# Substitutions in a minibinder against a DUF4286 protein

Target, a DUF4286 domain-containing protein from Mucilaginibacter: MIIYNETFVVDEGIHEQWLAWVKENHIANIIATGDFQSHQILRVLNSPNEGVTYCIQYFTDHVDKHEHFMLYHMNPLHIAHNQQFENRFVLFNTLMEQIN

Starting binder, 82 residues: MEEKIERIRELMKQFLKTDSLSEMLKLQRQIKNVVREIEKDEGIEIKVVMIAIDKGEYNEFTLILKVDGKFFQIIETVPKKN

The two are predicted to dock like this:
Amino acid sequence: MIIYNETFVVDEGIHEQWLAWVKENHIANIIATGDFQSHQILRVLNSPNEGVTYCIQYFTDHVDKHEHFMLYHMNPLHIAHNQQFENRFVLFNTLMEQIN
Amino acid sequence: MEEKIERIRELMKQFLKTDSLSEMLKLQRQIKNVVREIEKDEGIEIKVVMIAIDKGEYNEFTLILKVDGKFFQIIETVPKKN
Repeated sequence: MIIYNETFVVDEGIHEQWLAWVKENHIANIIATGDFQSHQILRVLNSPNEGVTYCIQYFTDHVDKHEHFMLYHMNPLHIAHNQQFENRFVLFNTLMEQIN
Repeated sequence: MEEKIERIRELMKQFLKTDSLSEMLKLQRQIKNVVREIEKDEGIEIKVVMIAIDKGEYNEFTLILKVDGKFFQIIETVPKKN
């Protein structure tokens, strides 16, 4: 299983608004591409940093599906997210493989 | 224009070298400020995405620019500490 992970460190003042919006828009639109089978949302507990840290993980059986998403969908979807929350977050991406 | 792109690249490298969230946010604002200067000088609208990526041996910062419906990328990398 391939895991496309988006880690967002979100401004504390708006993290709940951000979460509600991404559930209705960002995540829904990423799943609607058909490139990923499922997702989960995690909040990082005991983070030493400012802000509230969330991980949104998208699951697929094939690295080719992640490559297709990056080529055709990532840019426009992230532009839309960033217009909504400019200067209120930092984003880190990681591509992972489930070992067990 | 080239001078401002070089300034952006310097800021992207600084972003990859810091562990401080507040410094990361400051650097993102500085990058956006340089992009806004380019918009003003060229009379265009530029939309921006900033993404840090862990590539194992190095960290990568990808700056995605949307201009007139087209996407362009500026990429910087910094090796991880030993």

The binder's first strand pairs with the target strand at L91 and N93. Its helices cover target V90 and F92 and reach E86 and N87, while its sheet meets the target helix spanning M74 to Q83.

All structures here are computed, and each binding outcome is a prediction from a modelled interface, not a measurement. Every variant is made from and compared with the parent sequence, the best binder so far.

## 1. S22M and I64V

Binder S22 grazes target E50, and I64 rests against target M74 and N75. What happens with methionine and valine in their places?

Prediction: Modelled affinity decreases, and the parent sequence stays. No reliable binding pose emerges, and neither substitution can be singled out.

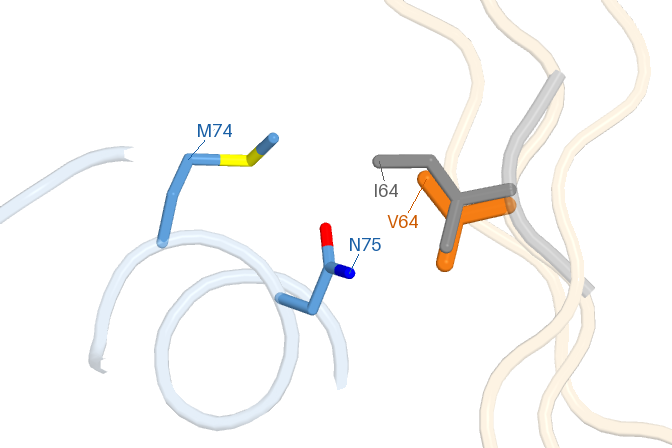
I64V beside target M74 and N75, with the old side chain gray, the new one orange and target residues blue. Each close-up shows one of several predicted models, with close polar atoms joined by dashes; the text counts only contacts that most of the models share.

## 2. F15Y

F15, in the binder's first helix, lies against target V90. Does adding a hydroxyl matter?

Prediction: The substitution is predicted to be neutral and is not kept. Tyrosine only brushes V90, suggesting that close packing here is not essential.

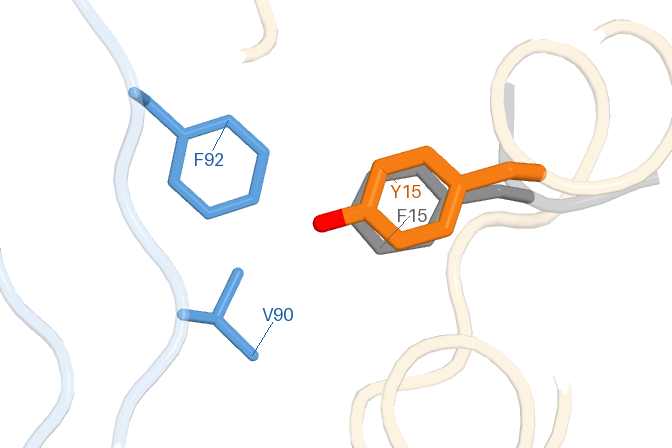
F15Y with target V90 and F92.

## 3. K47S and F71Q

On the binder's sheet, K47 contacts target I79 and Q83, and F71 covers target N75 and P76. How do smaller, polar residues fare?

Prediction: The pair is expected to reduce affinity greatly and is dropped. The binder cannot be placed with confidence; lost packing at either position may contribute.

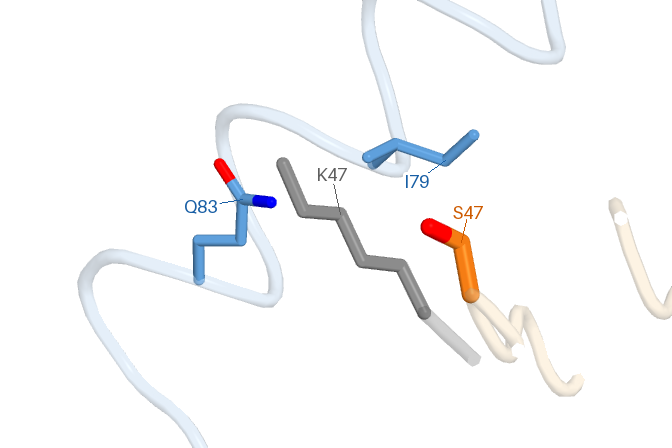
K47S with target I79 and Q83.

## 4. I64L and F71W

Binder I64 and F71 together cover target M74, N75 and P76. What if they become leucine and tryptophan?

Prediction: The modelled interface deteriorates sharply, so the parent sequence stands. The pose is uncertain, but hydrophobicity alone seems insufficient for this patch.

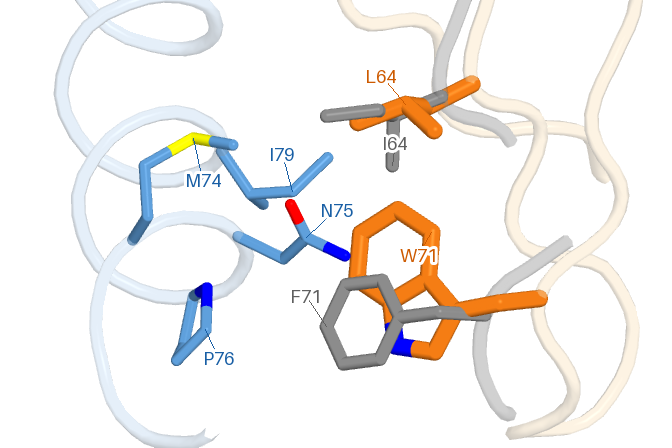
I64L and F71W with target M74, N75, P76 and I79.

## 5. K32D and M50R

Binder K32 touches target E86 and hydrogen-bonds to N87, while M50 skims target N82 and L91. What do aspartate and arginine do here?

Prediction: Together they are predicted to be deleterious and are discarded. Aspartate might repel E86, but there is no dependable pose to show it, and M50R could also be responsible.

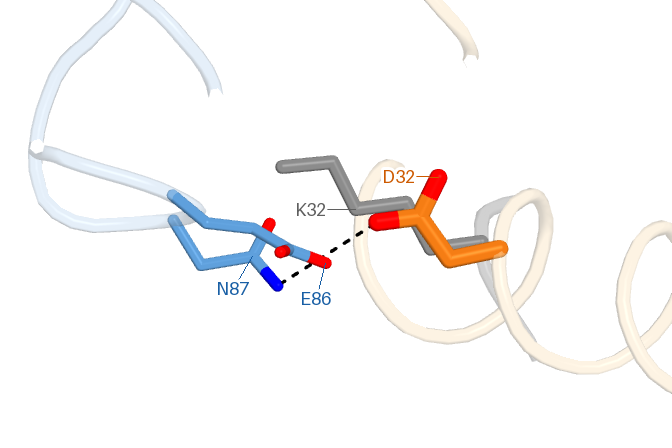
K32D with target E86 and N87.

## 6. M50S

M50, on the binder's pairing strand, makes only slight contact with target N82 and L91. Can serine take its place?

Prediction: Computed affinity decreases steeply, and methionine stays. No trustworthy pose results, and the sparse original contacts do not explain so large an effect.

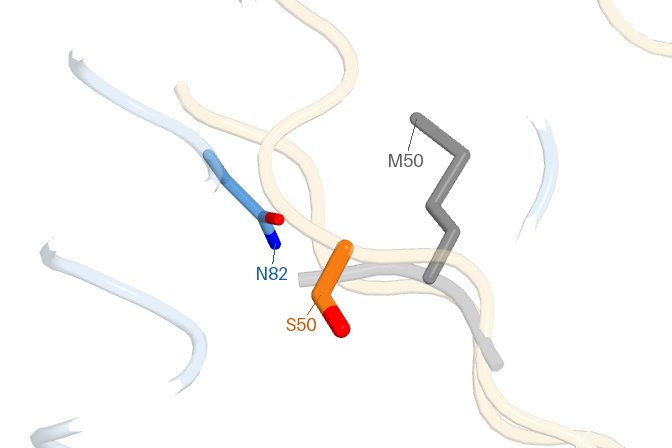
M50S with target N82.

## 7. K32R and M50Y

Binder K32 meets target E86 and N87, and M50 lies near target N82 and L91. How do arginine and tyrosine compare?

Prediction: They are expected to enhance affinity and enter the parent sequence. R32 takes over the salt bridge to E86 from binder R36, Y50 grazes N82, E86 and L91, and binder L25 and R29 gain contact with N87. Either substitution could account for the gain.

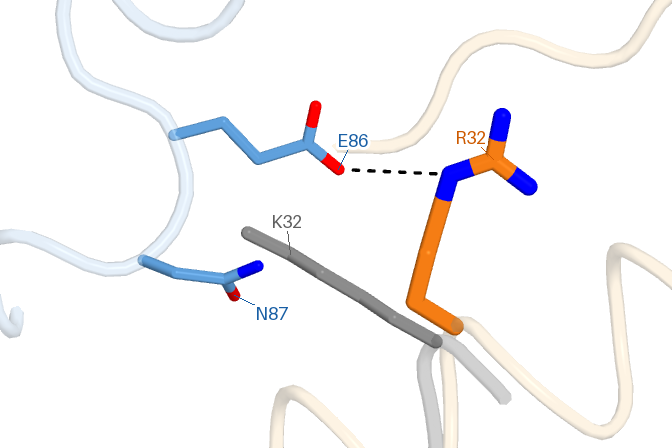
K32R with target E86 and N87.

## 8. K66E

K66, on the binder's second strand, leans on target I79. What follows from reversing its charge?

Prediction: The modelled interface improves, and E66 is carried forward. It still touches I79, while binder L25 loses contact with target N87. These contacts do not explain the gain, though a better charge balance might.

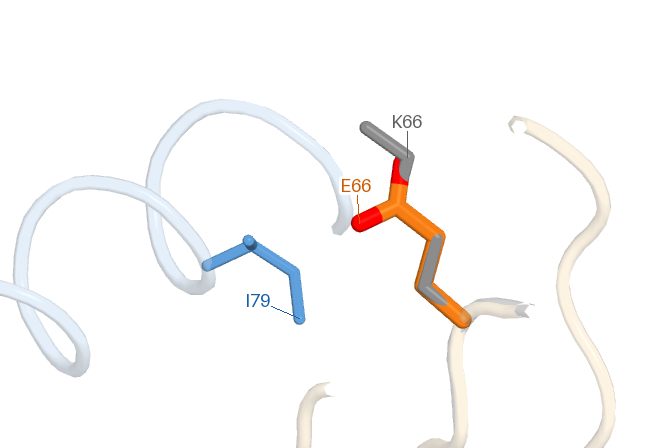
K66E with target I79.

## 9. F71L

The ring of binder F71 sits against target N75 and P76. Can leucine do the same job?

Prediction: The substitution is predicted to be strongly deleterious, so F71 remains. Leucine touches N75 but not P76, probably because it lacks the ring's reach.

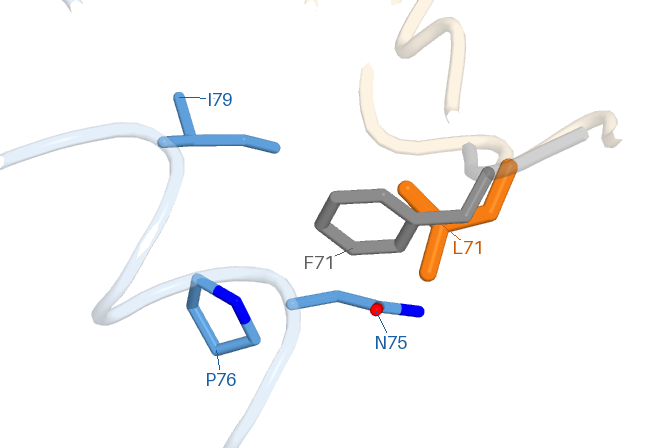
F71L with target N75, P76 and I79.

## 10. R32E

R32, in the binder's second helix, forms a salt bridge with target E86. What is the effect of glutamate?

Prediction: Expected affinity decreases, and arginine is retained. E32 touches E86 and hydrogen-bonds to target N87, but exchanging a salt bridge for neighboring negative charges likely costs more than those contacts provide.

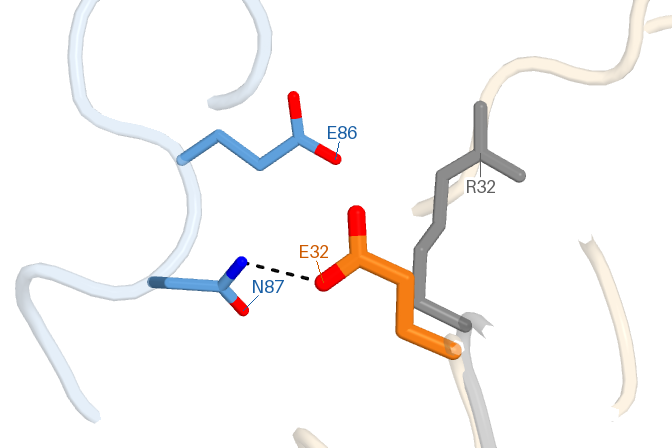
R32E with target E86 and N87.

## 11. I64Y

Binder I64 abuts M74 and N75 in the target helix. How does a larger, aromatic side chain fare?

Prediction: The modelled interface deteriorates, and I64 stays. Tyrosine keeps those contacts, but binder K47 loses target Q83 and binder F71 loses target P76. The added bulk may shift the sheet against the helix.

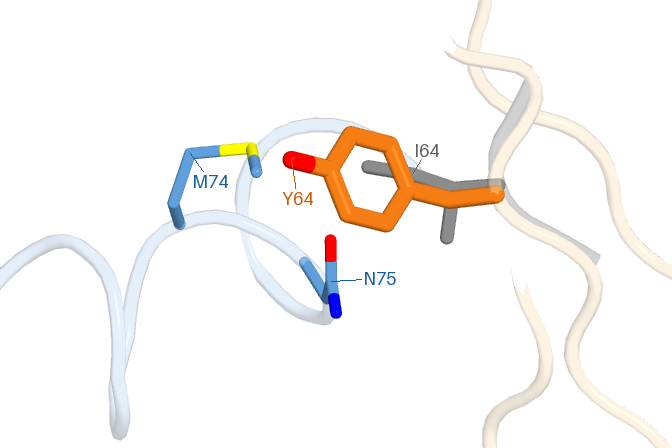
I64Y with target M74 and N75.

## 12. F71M

Binder F71 spans target N75 and P76. What if flexible methionine replaces it?

Prediction: This variant is expected to reduce affinity and is set aside. Like leucine, methionine retains only N75, again suggesting that a ring is better suited to reaching the proline.

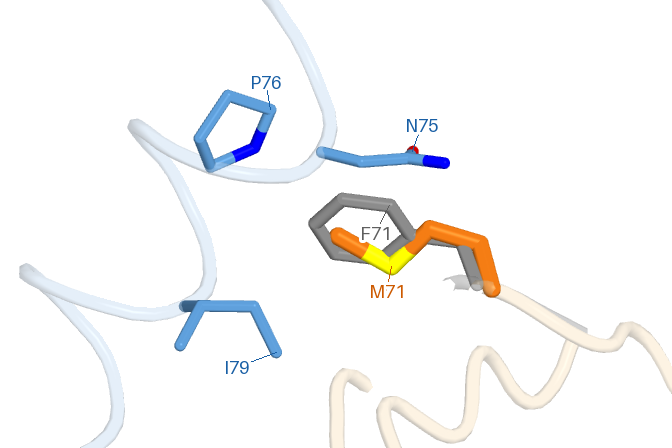
F71M with target N75, P76 and I79.

## 13. V48H

Binder V48 hydrogen-bonds to target N82 through its backbone. Does a histidine side chain make a difference?

Prediction: Histidine is predicted to be deleterious and is not adopted. The backbone bond persists and binder F71 gains contact with target I79, so the contacts leave the loss unexplained. Valine's preference for strands may matter.

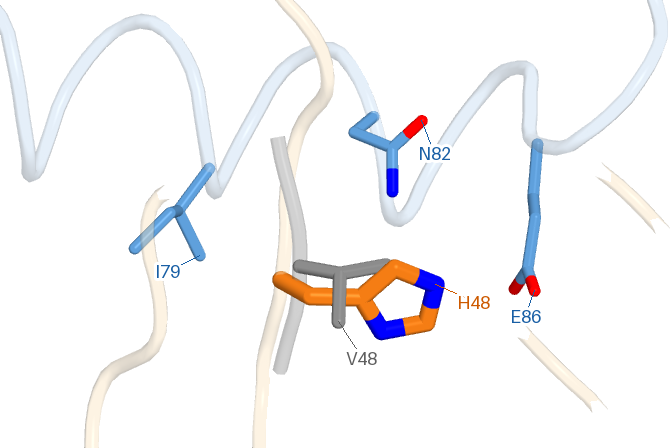
V48H with target I79, N82 and E86.

## 14. K47E and F71Y

Binder K47 lies along target I79 and Q83, and F71 against target N75 and P76. What comes of glutamate and tyrosine here?

Prediction: Modelled affinity decreases, leaving the parent sequence unchanged. Both residues keep their partners, so the cost may lie in the reversed charge, the added hydroxyl or both.

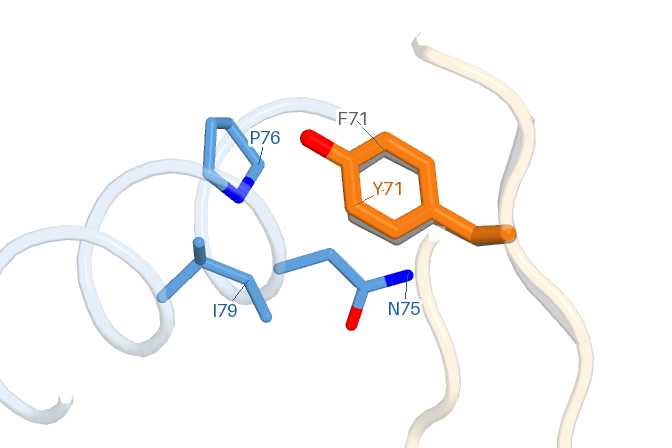
F71Y with target N75, P76 and I79.

## 15. D19E

D19, in a binder loop, just reaches target N49. Does a longer acidic side chain change anything?

Prediction: Computed affinity is essentially unchanged, and D19 stays. Glutamate also only skims N49, and a new backbone hydrogen bond from binder S22 to target E50 brings no evident benefit.

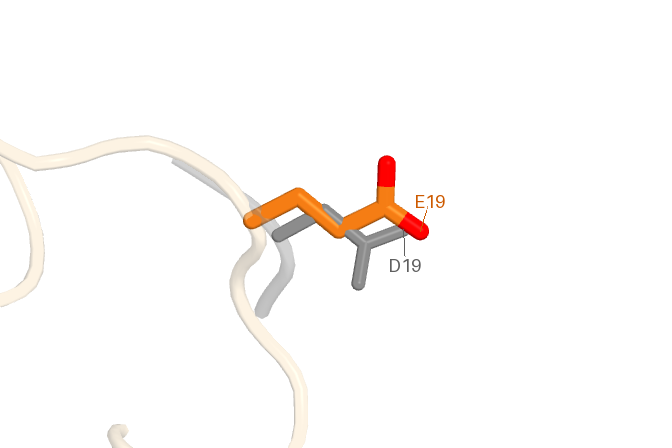
D19E, with no target residue close enough to be drawn.

## 16. I53S

I53, on the binder's pairing strand, lightly touches target N93. How does serine fare in its place?

Prediction: Modelled affinity increases greatly, and S53 joins the parent sequence. Serine hydrogen-bonds to N93, whose polar amide is probably better matched by a small hydroxyl than by a branched hydrocarbon.

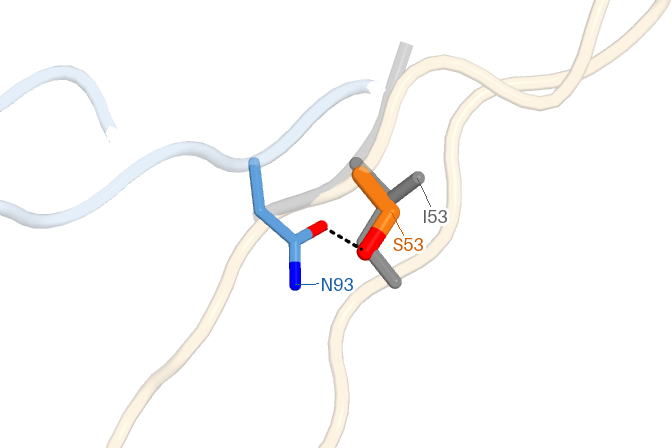
I53S with target N93.

## 17. V49A

Binder V49 faces H78 and I79 in the target helix. What does trimming it to alanine do?

Prediction: The substitution is predicted to be beneficial and is kept. Alanine holds the same contacts, binder Y50 settles against target N82, and binder I51 reaches H78. The backbone bond between binder D54 and target N93, seen at the start, returns. A smaller side chain may let the strand sit closer.

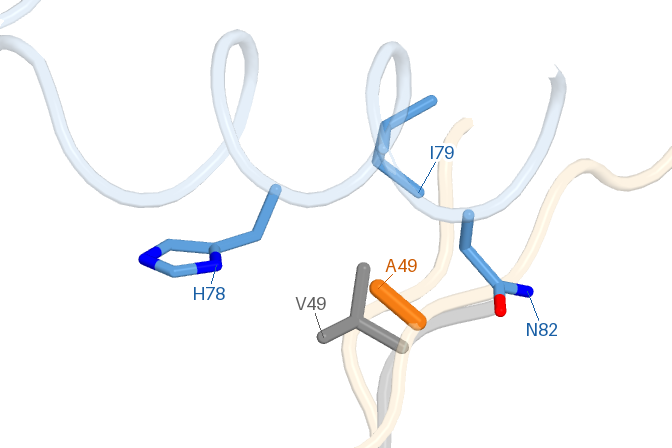
V49A with target H78, I79 and N82.

## What does this target want from a binder?

The best design carries K32R, V49A, M50Y, I53S and K66E. Its interface is modelled with confidence, and its predicted affinity is far above that of the start.

Final binder: MEEKIERIRELMKQFLKTDSLSEMLKLQRQIRNVVREIEKDEGIEIKVAYIASDKGEYNEFTLILEVDGKFFQIIETVPKKN

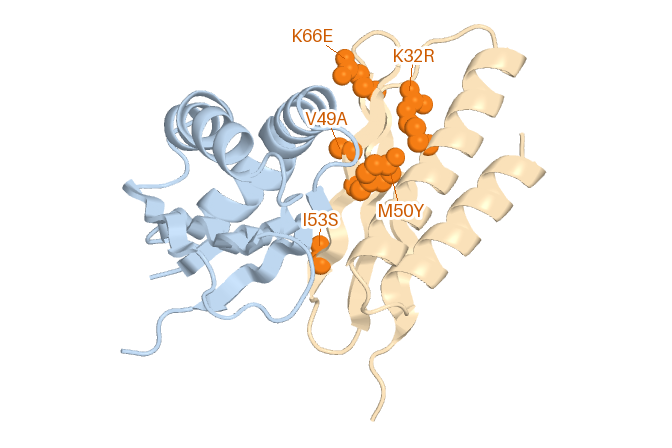
The final complex, with the target pale blue, the binder pale orange and side chains that differ from the start as orange spheres.

The predictions favor a binder strand that pairs with target L91 and N93 through the backbones of A52 and D54, alongside hydrophobic binder residues F15, L21, M24 and L25 around target V90. Along that strand they prefer valine at 48, small alanine at 49 and hydrogen-bonding serine at 53. Methionine or tyrosine suits position 50, though tyrosine appears only together with K32R.

Elsewhere on the binder, they favor a positive charge at 32 facing target E86, with isoleucine at 64, glutamate at 66 and phenylalanine at 71 against the target helix. They argue against an acid at 32, histidine at 48, serine at 50, bulky tyrosine at 64, and leucine or methionine in place of the ring at 71.